Q: A serine in one of the target's helices sits where the antibody's first and third heavy-chain loops meet. The target is a HEAT repeat domain-containing protein, with this sequence: MSCATSEAALVALDQIDRDHYADRLEAVLSDDHHAARRNALISLFKLRGEDVLDDAIGLAADPSDRVRKWAAHVLGGIDDDRARTTLEGLAMSDDSDIVALTARHARSVDPDRFRRRFAGALEEGDTLLPGEDLLNRQPTL

The starting antibody Fv, numbered sequentially along each chain, is: VH: DVQLQESGPGLVKPSQSLSLTCSVTGYSKIKSIAKNWIRQFPGNKLEWMGYIAYEEETKYNPSLKNRVSITRDTSKNQFFLKLNSVTAEDTARYYCTRWGIRFDYWGQGTLVTVSA VL: DIVMTQSQKFMSTSVGDRVSITCKASQNGFPLVAWYQQKPGQSPKLLIYSTTSRATGVPDRFTGSGSGTDFTLTINNMKSEDLADYFCQQNGPRRYTFGAGTKLELK

Predicted complex (target, then binder):
Amino acid sequence: MSCATSEAALVALDQIDRDHYADRLEAVLSDDHHAARRNALISLFKLRGEDVLDDAIGLAADPSDRVRKWAAHVLGGIDDDRARTTLEGLAMSDDSDIVALTARHARSVDPDRFRRRFAGALEEGDTLLPGEDLLNRQPTL
Amino acid sequence: DVQLQESGPGLVKPSQSLSLTCSVTGYSKIKSIAKNWIRQFPGNKLEWMGYIAYEEETKYNPSLKNRVSITRDTSKNQFFLKLNSVTAEDTARYYCTRWGIRFDYWGQGTLVTVSA
Amino acid sequence: DIVMTQSQKFMSTSVGDRVSITCKASQNGFPLVAWYQQKPGQSPKLLIYSTTSRATGVPDRFTGSGSGTDFTLTINNMKSEDLADYFCQQNGPRRYTFGAGTKLELK
């Protein structure tokens, strides 16, 4: 087989692995354990950027204040009117002080600058390999 | 496929406690963010009563004035509602639900009548 | 507490019509809205979450919109199977407040 055929096959397999991994992460957004939901959101934001907007908005209503806190962080990195409206809602009416404070800070942040800091590990070659179990990662507060 | 089924007494006397069981059957390995109790009054008004999360964290509708408790038994794949000090105003169809970010599952509901 | 108001209890419509069901929140609290469909004799079913996003398996003819305190569920090309009660719900951190519902009927 030619080298060009082998390279095309490797590129196709890499794309399939990323799509499969993203699909798995999307399923984990509904996991029983809050740390899994939080870590899945963080990983999807690193992988897909602003495409996680609707899921981040949904997780802003999550039962866990840890998940809502990270939904606020993610929304702070998205330049979108619905992200800003959701952050206003969290800042004004969330019953967790940590969530409300996070939302206020996220509203004042330049989304592009925040997103670059947040996604820095992904740009440095950090990969979310197929099969990696996000439940076993140490959560950040 | 996933099925939720409510069970318990259909008639409860005023001042007593209402106890209901939600059993999850079928393809029950689908994870969910929360397990809820929601009731529907005559006239179709819906009221969220509370939830229990996997880590057993519970939250309740404040309008129920601490009359409600939700518990679970993971070994039997069941969760439970207890509502104390019922009155005729607690007559409703009671649903158990499970939902994630993009989906929900509801039982078919069980009618509970509070009457002397 | 936030009250979700569906000002029309009934709406008359015809197959093929575009139908808009409205819901108003009493204040700017947590402005995210879900929509539920309940057919006669059935349990409610999630249609829309996060104001605009369709739940898994929901047909494209259902769309959600809204901002501030005003939210809308739109059914394009209404079908007979869409005759149901429709409820909005405000998703709050400690509460999930429902509107009183809007029943779609044939003219």

How is that serine held?

A: Target S30 hydrogen-bonds with heavy S32 and I101, while heavy I33 and F103 rest against it. Every structure and binding effect here is computed, and none is measured.

Q: What does K to Y at heavy position 31 do?

A: Predicted affinity falls. This CDR-H1 lysine lies against target D31 and D32, forming a salt bridge with D31. Tyrosine touches A27, S30, D31 and P139 but has no charge, and light Y96 also loses a hydrogen bond to the target's A61 backbone. The added packing apparently cannot replace these polar contacts.

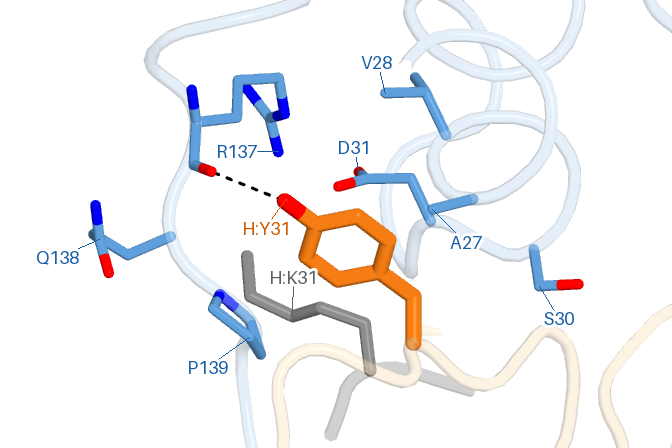
Heavy K31Y near target S30, D31 and P139, with the old side chain gray, the new one orange and target residues blue. Throughout, dashed lines are the polar contacts of just the one model drawn; the text goes by what most predictions agree on, which may be fewer bonds.

Q: And I to T at heavy position 101, in CDR-H3?

A: The modelled interaction gets much weaker, with no reliable pose. Isoleucine covers target G58 and L59 while hydrogen-bonding through the backbone to S30. Threonine is smaller and polar, probably a poor match for that greasy patch.

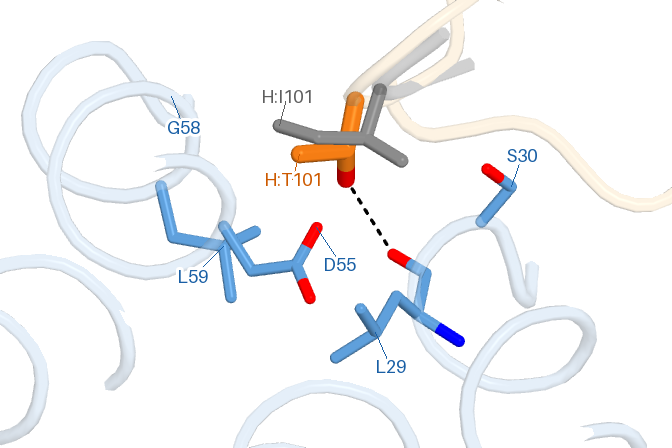
Heavy I101T with target S30, G58 and L59.

Q: Suppose the heavy chain takes G to S at position 100 and R to L at 102?

A: The pair is predicted to be strongly deleterious, and the complex cannot be placed with confidence. G100 only grazes target S30, but R102 forms salt bridges with E26 and D55, which leucine cannot do. Serine might also constrain the loop, so neither edit takes the blame alone.

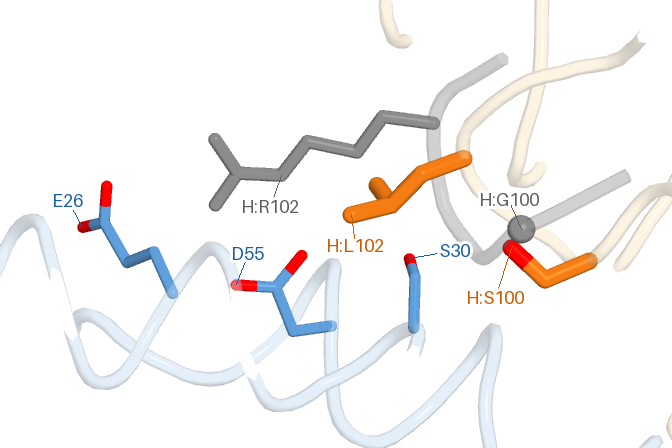
Heavy G100S and R102L, overlaid on the baseline pose, with target E26, S30 and D55.

Q: What about I to L at heavy position 101?

A: Predicted affinity rises, and this candidate becomes the baseline. Leucine keeps the contacts with target S30, G58 and L59 and adds L29 and D55. Light Y49 also gains a hydrogen bond to D55. Leucine branches farther from the backbone than isoleucine or threonine, which seems to fit its hydrophobic bulk more fully into the patch.

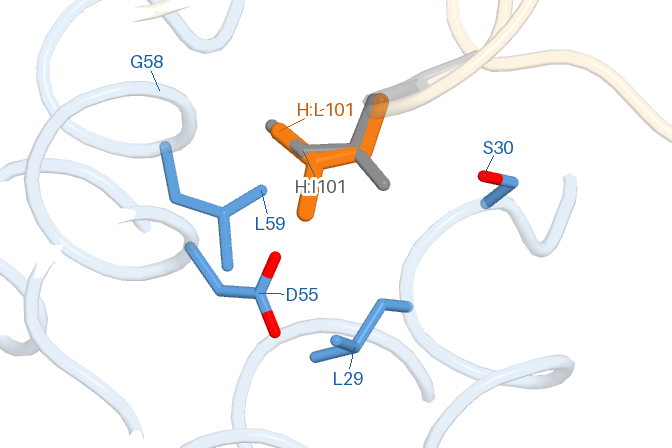
Heavy I101L among target L29, D55, G58 and L59.

Q: How does I to S at heavy position 33 fare with R to N at light 94?

A: This is a far poorer predicted binder, lacking a dependable pose. Heavy I33 nestles against target S30, R37 and P63, and light R94 pairs with D95, though it also sits near the like-charged R68. The edits remove hydrophobic bulk and a positive charge together, and either could matter.

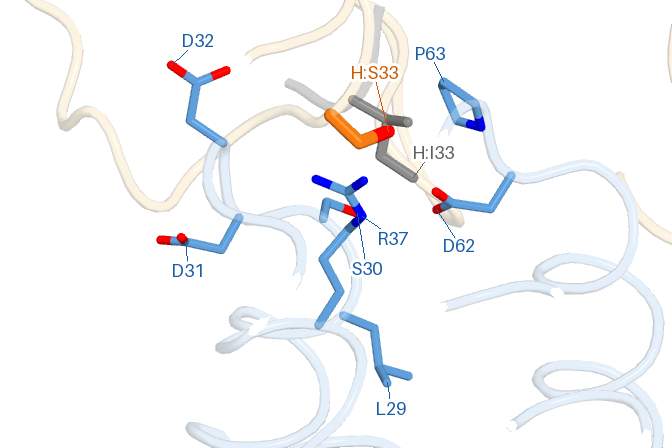
Heavy I33S with target S30, R37 and P63.

Q: In CDR-H2, what follows from Y to G at heavy position 54 and K to Y at 59?

A: Predicted affinity falls sharply, and the pose becomes uncertain. Y54 lies on target D32 and H33, while K59 forms a salt bridge with D95. Glycine has no side chain to cover that loop and tyrosine has no charge, so both losses plausibly contribute.

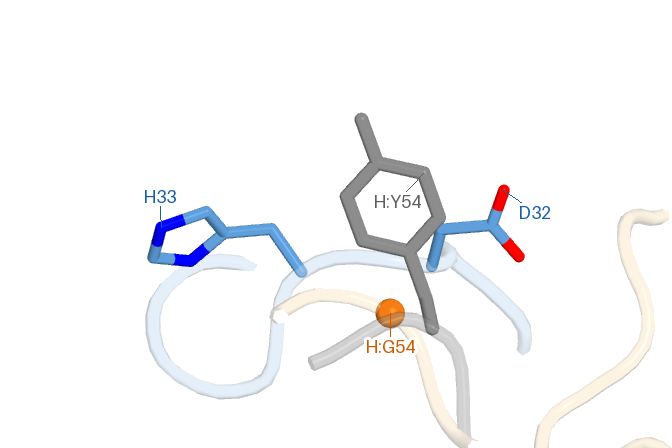
Heavy Y54G beside target D32 and H33.

Q: What of R to N at heavy position 102 with S to Y at light 53?

A: They are predicted to diminish binding greatly, leaving no trustworthy pose. Asparagine gives up the arginine's charge pairing with target E26 and D55. Light S53 hydrogen-bonds to D54, where a bulky tyrosine may not fit.

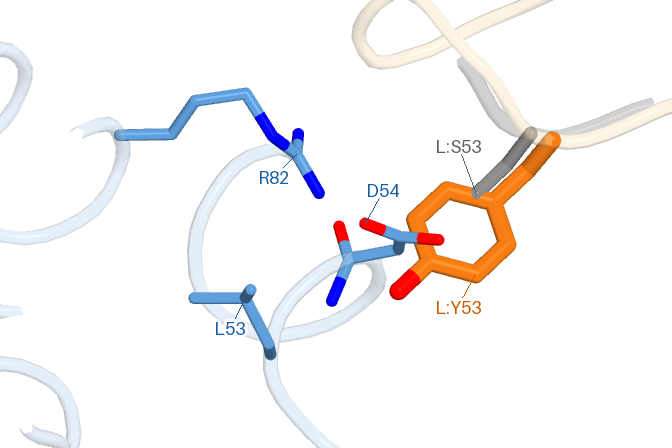
Light S53Y, overlaid on the baseline pose, near target D54 and R82.

Q: And Y to M at heavy position 51 with R to Y at heavy 102?

A: The modelled interaction again gets far weaker, without a settled pose. Y51 rests on target P63, a favorable meeting of rings that methionine cannot reproduce. Position 102 also loses its charge beside E26 and D55. That loss recurs across candidates, which is suggestive, but it always comes with another edit.

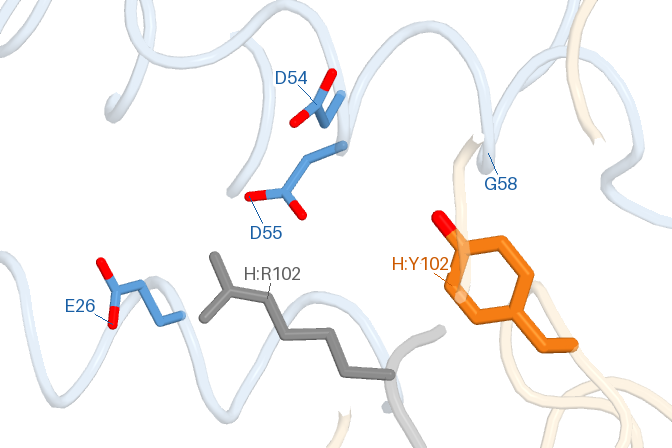
Heavy R102Y, overlaid on the baseline pose, with target E26 and D55.

Q: On the light chain, what comes of P to L at position 31 and P to N at 93?

A: Together they are predicted to boost binding, and both join the baseline. In CDR-L3, asparagine replaces the proline's packing on target S93 with a hydrogen bond to that residue's backbone. In CDR-L1, P31 touches T85 and T86, whereas leucine makes no lasting contact. Light Y49 and S50 also lose hydrogen bonds to D55 and D54. The asparagine's bond is a plausible source of the gain, though the two edits are not separated.

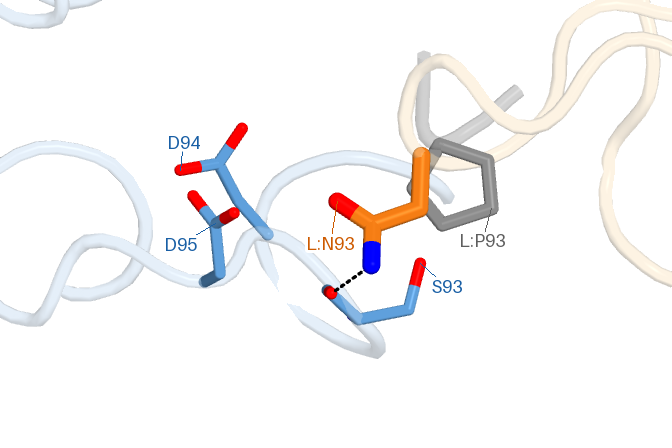
Light P93N beside target S93, D94 and D95.

Q: Does L to F at light position 32 change anything?

A: It is predicted to be about neutral, so leucine stays. Both side chains lie against target I57. Phenylalanine also reaches T86, and light Y49 and S50 regain their hydrogen bonds, yet these extra contacts bring no clear advantage.

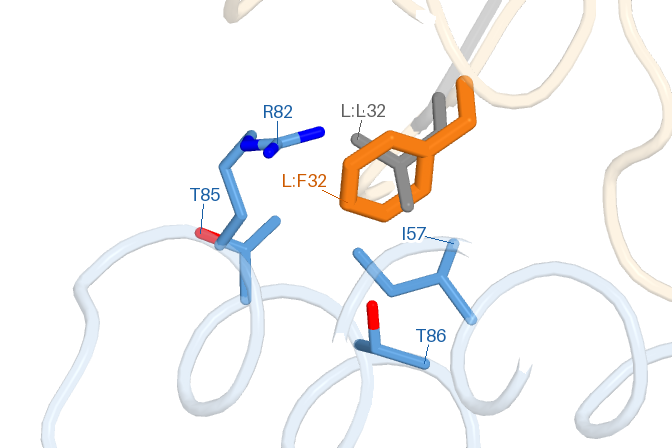
Light L32F with target I57 and T86.

Q: What happens with N to R at light position 93?

A: The modelled interaction gets weaker. Arginine leans on target S93 but loses the hydrogen bond to its backbone. Despite the nearby D94 and D95, it finds no salt bridge.

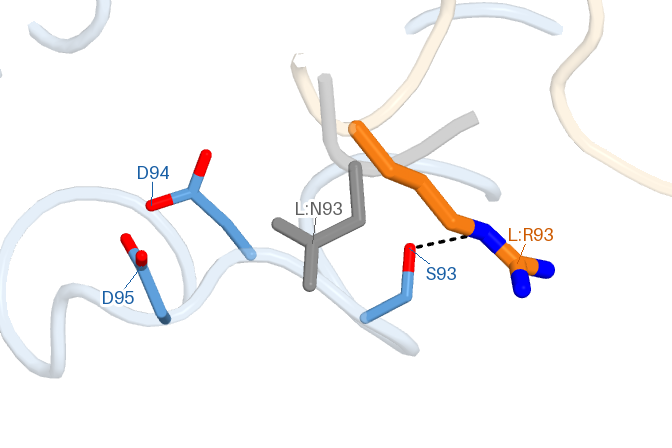
Light N93R near target S93, D94 and D95.

Q: And N to T at that position?

A: Threonine makes a poorer predicted binder, with no persistent target contact of its own. Taken with the arginine result, this suggests that polarity alone is insufficient: asparagine's amide seems to have the right reach for the target's S93 backbone.

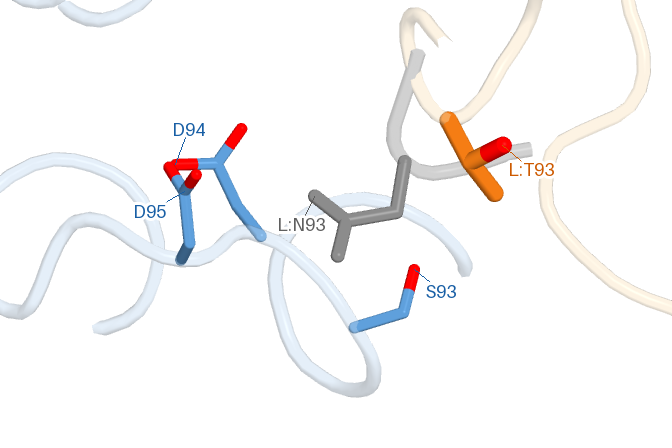
Light N93T near target S93, D94 and D95.

Q: How about S to L at heavy position 32 with S to T at light 50?

A: Predicted affinity falls steeply. Heavy S32 makes backbone hydrogen bonds with target S30 and D32, while leucine merely brushes them, and heavy K31 loses its salt bridge to D31. The bulkier residue may displace CDR-H1. Light T50 settles against I57, heavy I30 gains packing and heavy R98 pairs with D32, but these evidently do not compensate.

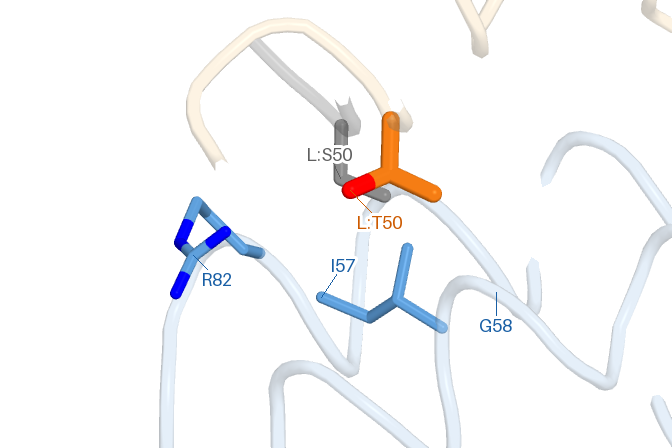
Light S50T with target I57, G58 and R82.

Q: What about R to N at light position 94 with Y to E at light 96?

A: The combination is predicted to be highly deleterious. Asparagine escapes the like-charged target R68 but reduces the D95 salt bridge to a hydrogen bond. Y96 only skims A61, and glutamate holds no contact while bringing negative charge toward an acidic surface. Heavy L101 and light N93 also lose their hydrogen bonds to S30 and S93, suggesting a wider disturbance.

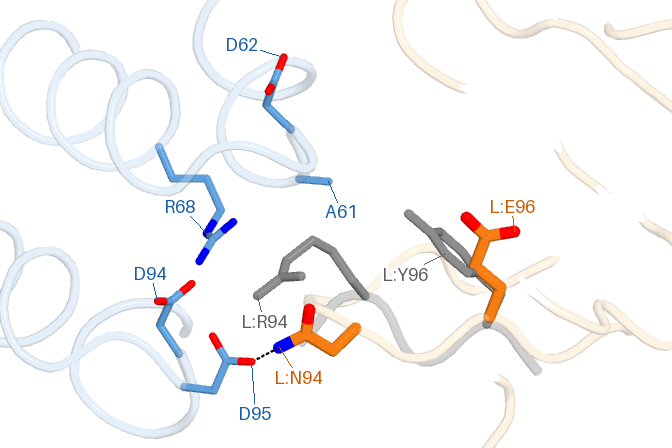
Light R94N and Y96E with target A61, R68 and D95.

Q: And A to Q at heavy position 34 with R to K at heavy 102?

A: These are predicted to be beneficial, and both enter the baseline. In the preceding baseline, R102 forms a salt bridge only with target D55, whereas lysine pairs with E26 as well. A34 hardly touches P63, glutamine only grazes A61 and P63, and light S53 loses its packing on D54. Better charge pairing is a reasonable explanation, but a role for glutamine cannot be excluded.

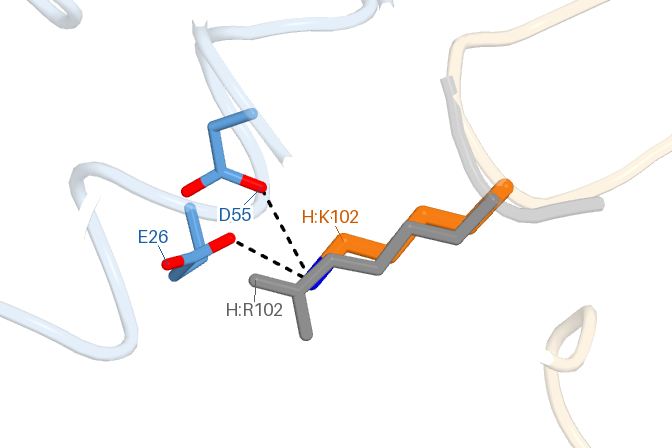
Heavy R102K with target E26 and D55.

Q: Which design is best overall?

A: The one carrying heavy Q34, L101 and K102 with light L31 and N93. It is a far better predicted binder than the start, with a confidently modelled interface. Its sequence is: VH: DVQLQESGPGLVKPSQSLSLTCSVTGYSKIKSIQKNWIRQFPGNKLEWMGYIAYEEETKYNPSLKNRVSITRDTSKNQFFLKLNSVTAEDTARYYCTRWGLKFDYWGQGTLVTVSA VL: DIVMTQSQKFMSTSVGDRVSITCKASQNGFLLVAWYQQKPGQSPKLLIYSTTSRATGVPDRFTGSGSGTDFTLTINNMKSEDLADYFCQQNGNRRYTFGAGTKLELK

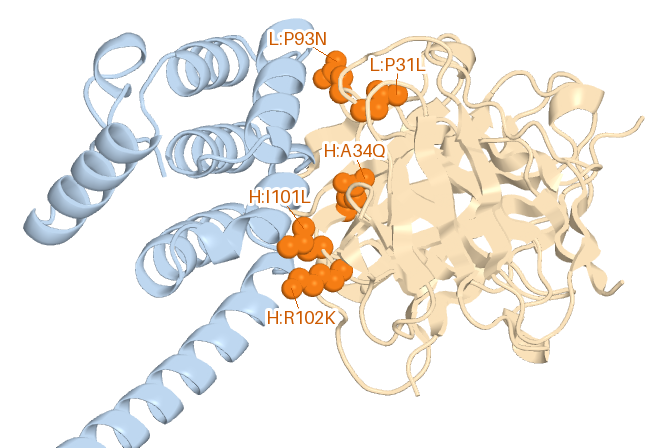
The final complex, with the target pale blue, the binder pale orange and side chains that differ from the start as orange spheres.

Q: What does this target want from a binder?

A: The predictions favor positive side chains facing its acidic residues: heavy K31 at D31, heavy K102 between E26 and D55, and heavy K59 and light R94 at D95. They favor leucine at heavy 101 over target L29, G58 and L59, and asparagine at light 93 against the target's S93 backbone. Light 32 accepts either leucine or phenylalanine on I57.

Around target S30, H33 and P63, they support keeping heavy S32 small, I33 hydrophobic, and Y51 and Y54 aromatic. That advice, like the advice for heavy 59 and 102 and light 94, rests on paired edits and is less certain. They argue against removing those positive charges, putting a small polar residue at heavy 101, or trading well-placed hydrogen bonds and salt bridges for extra packing.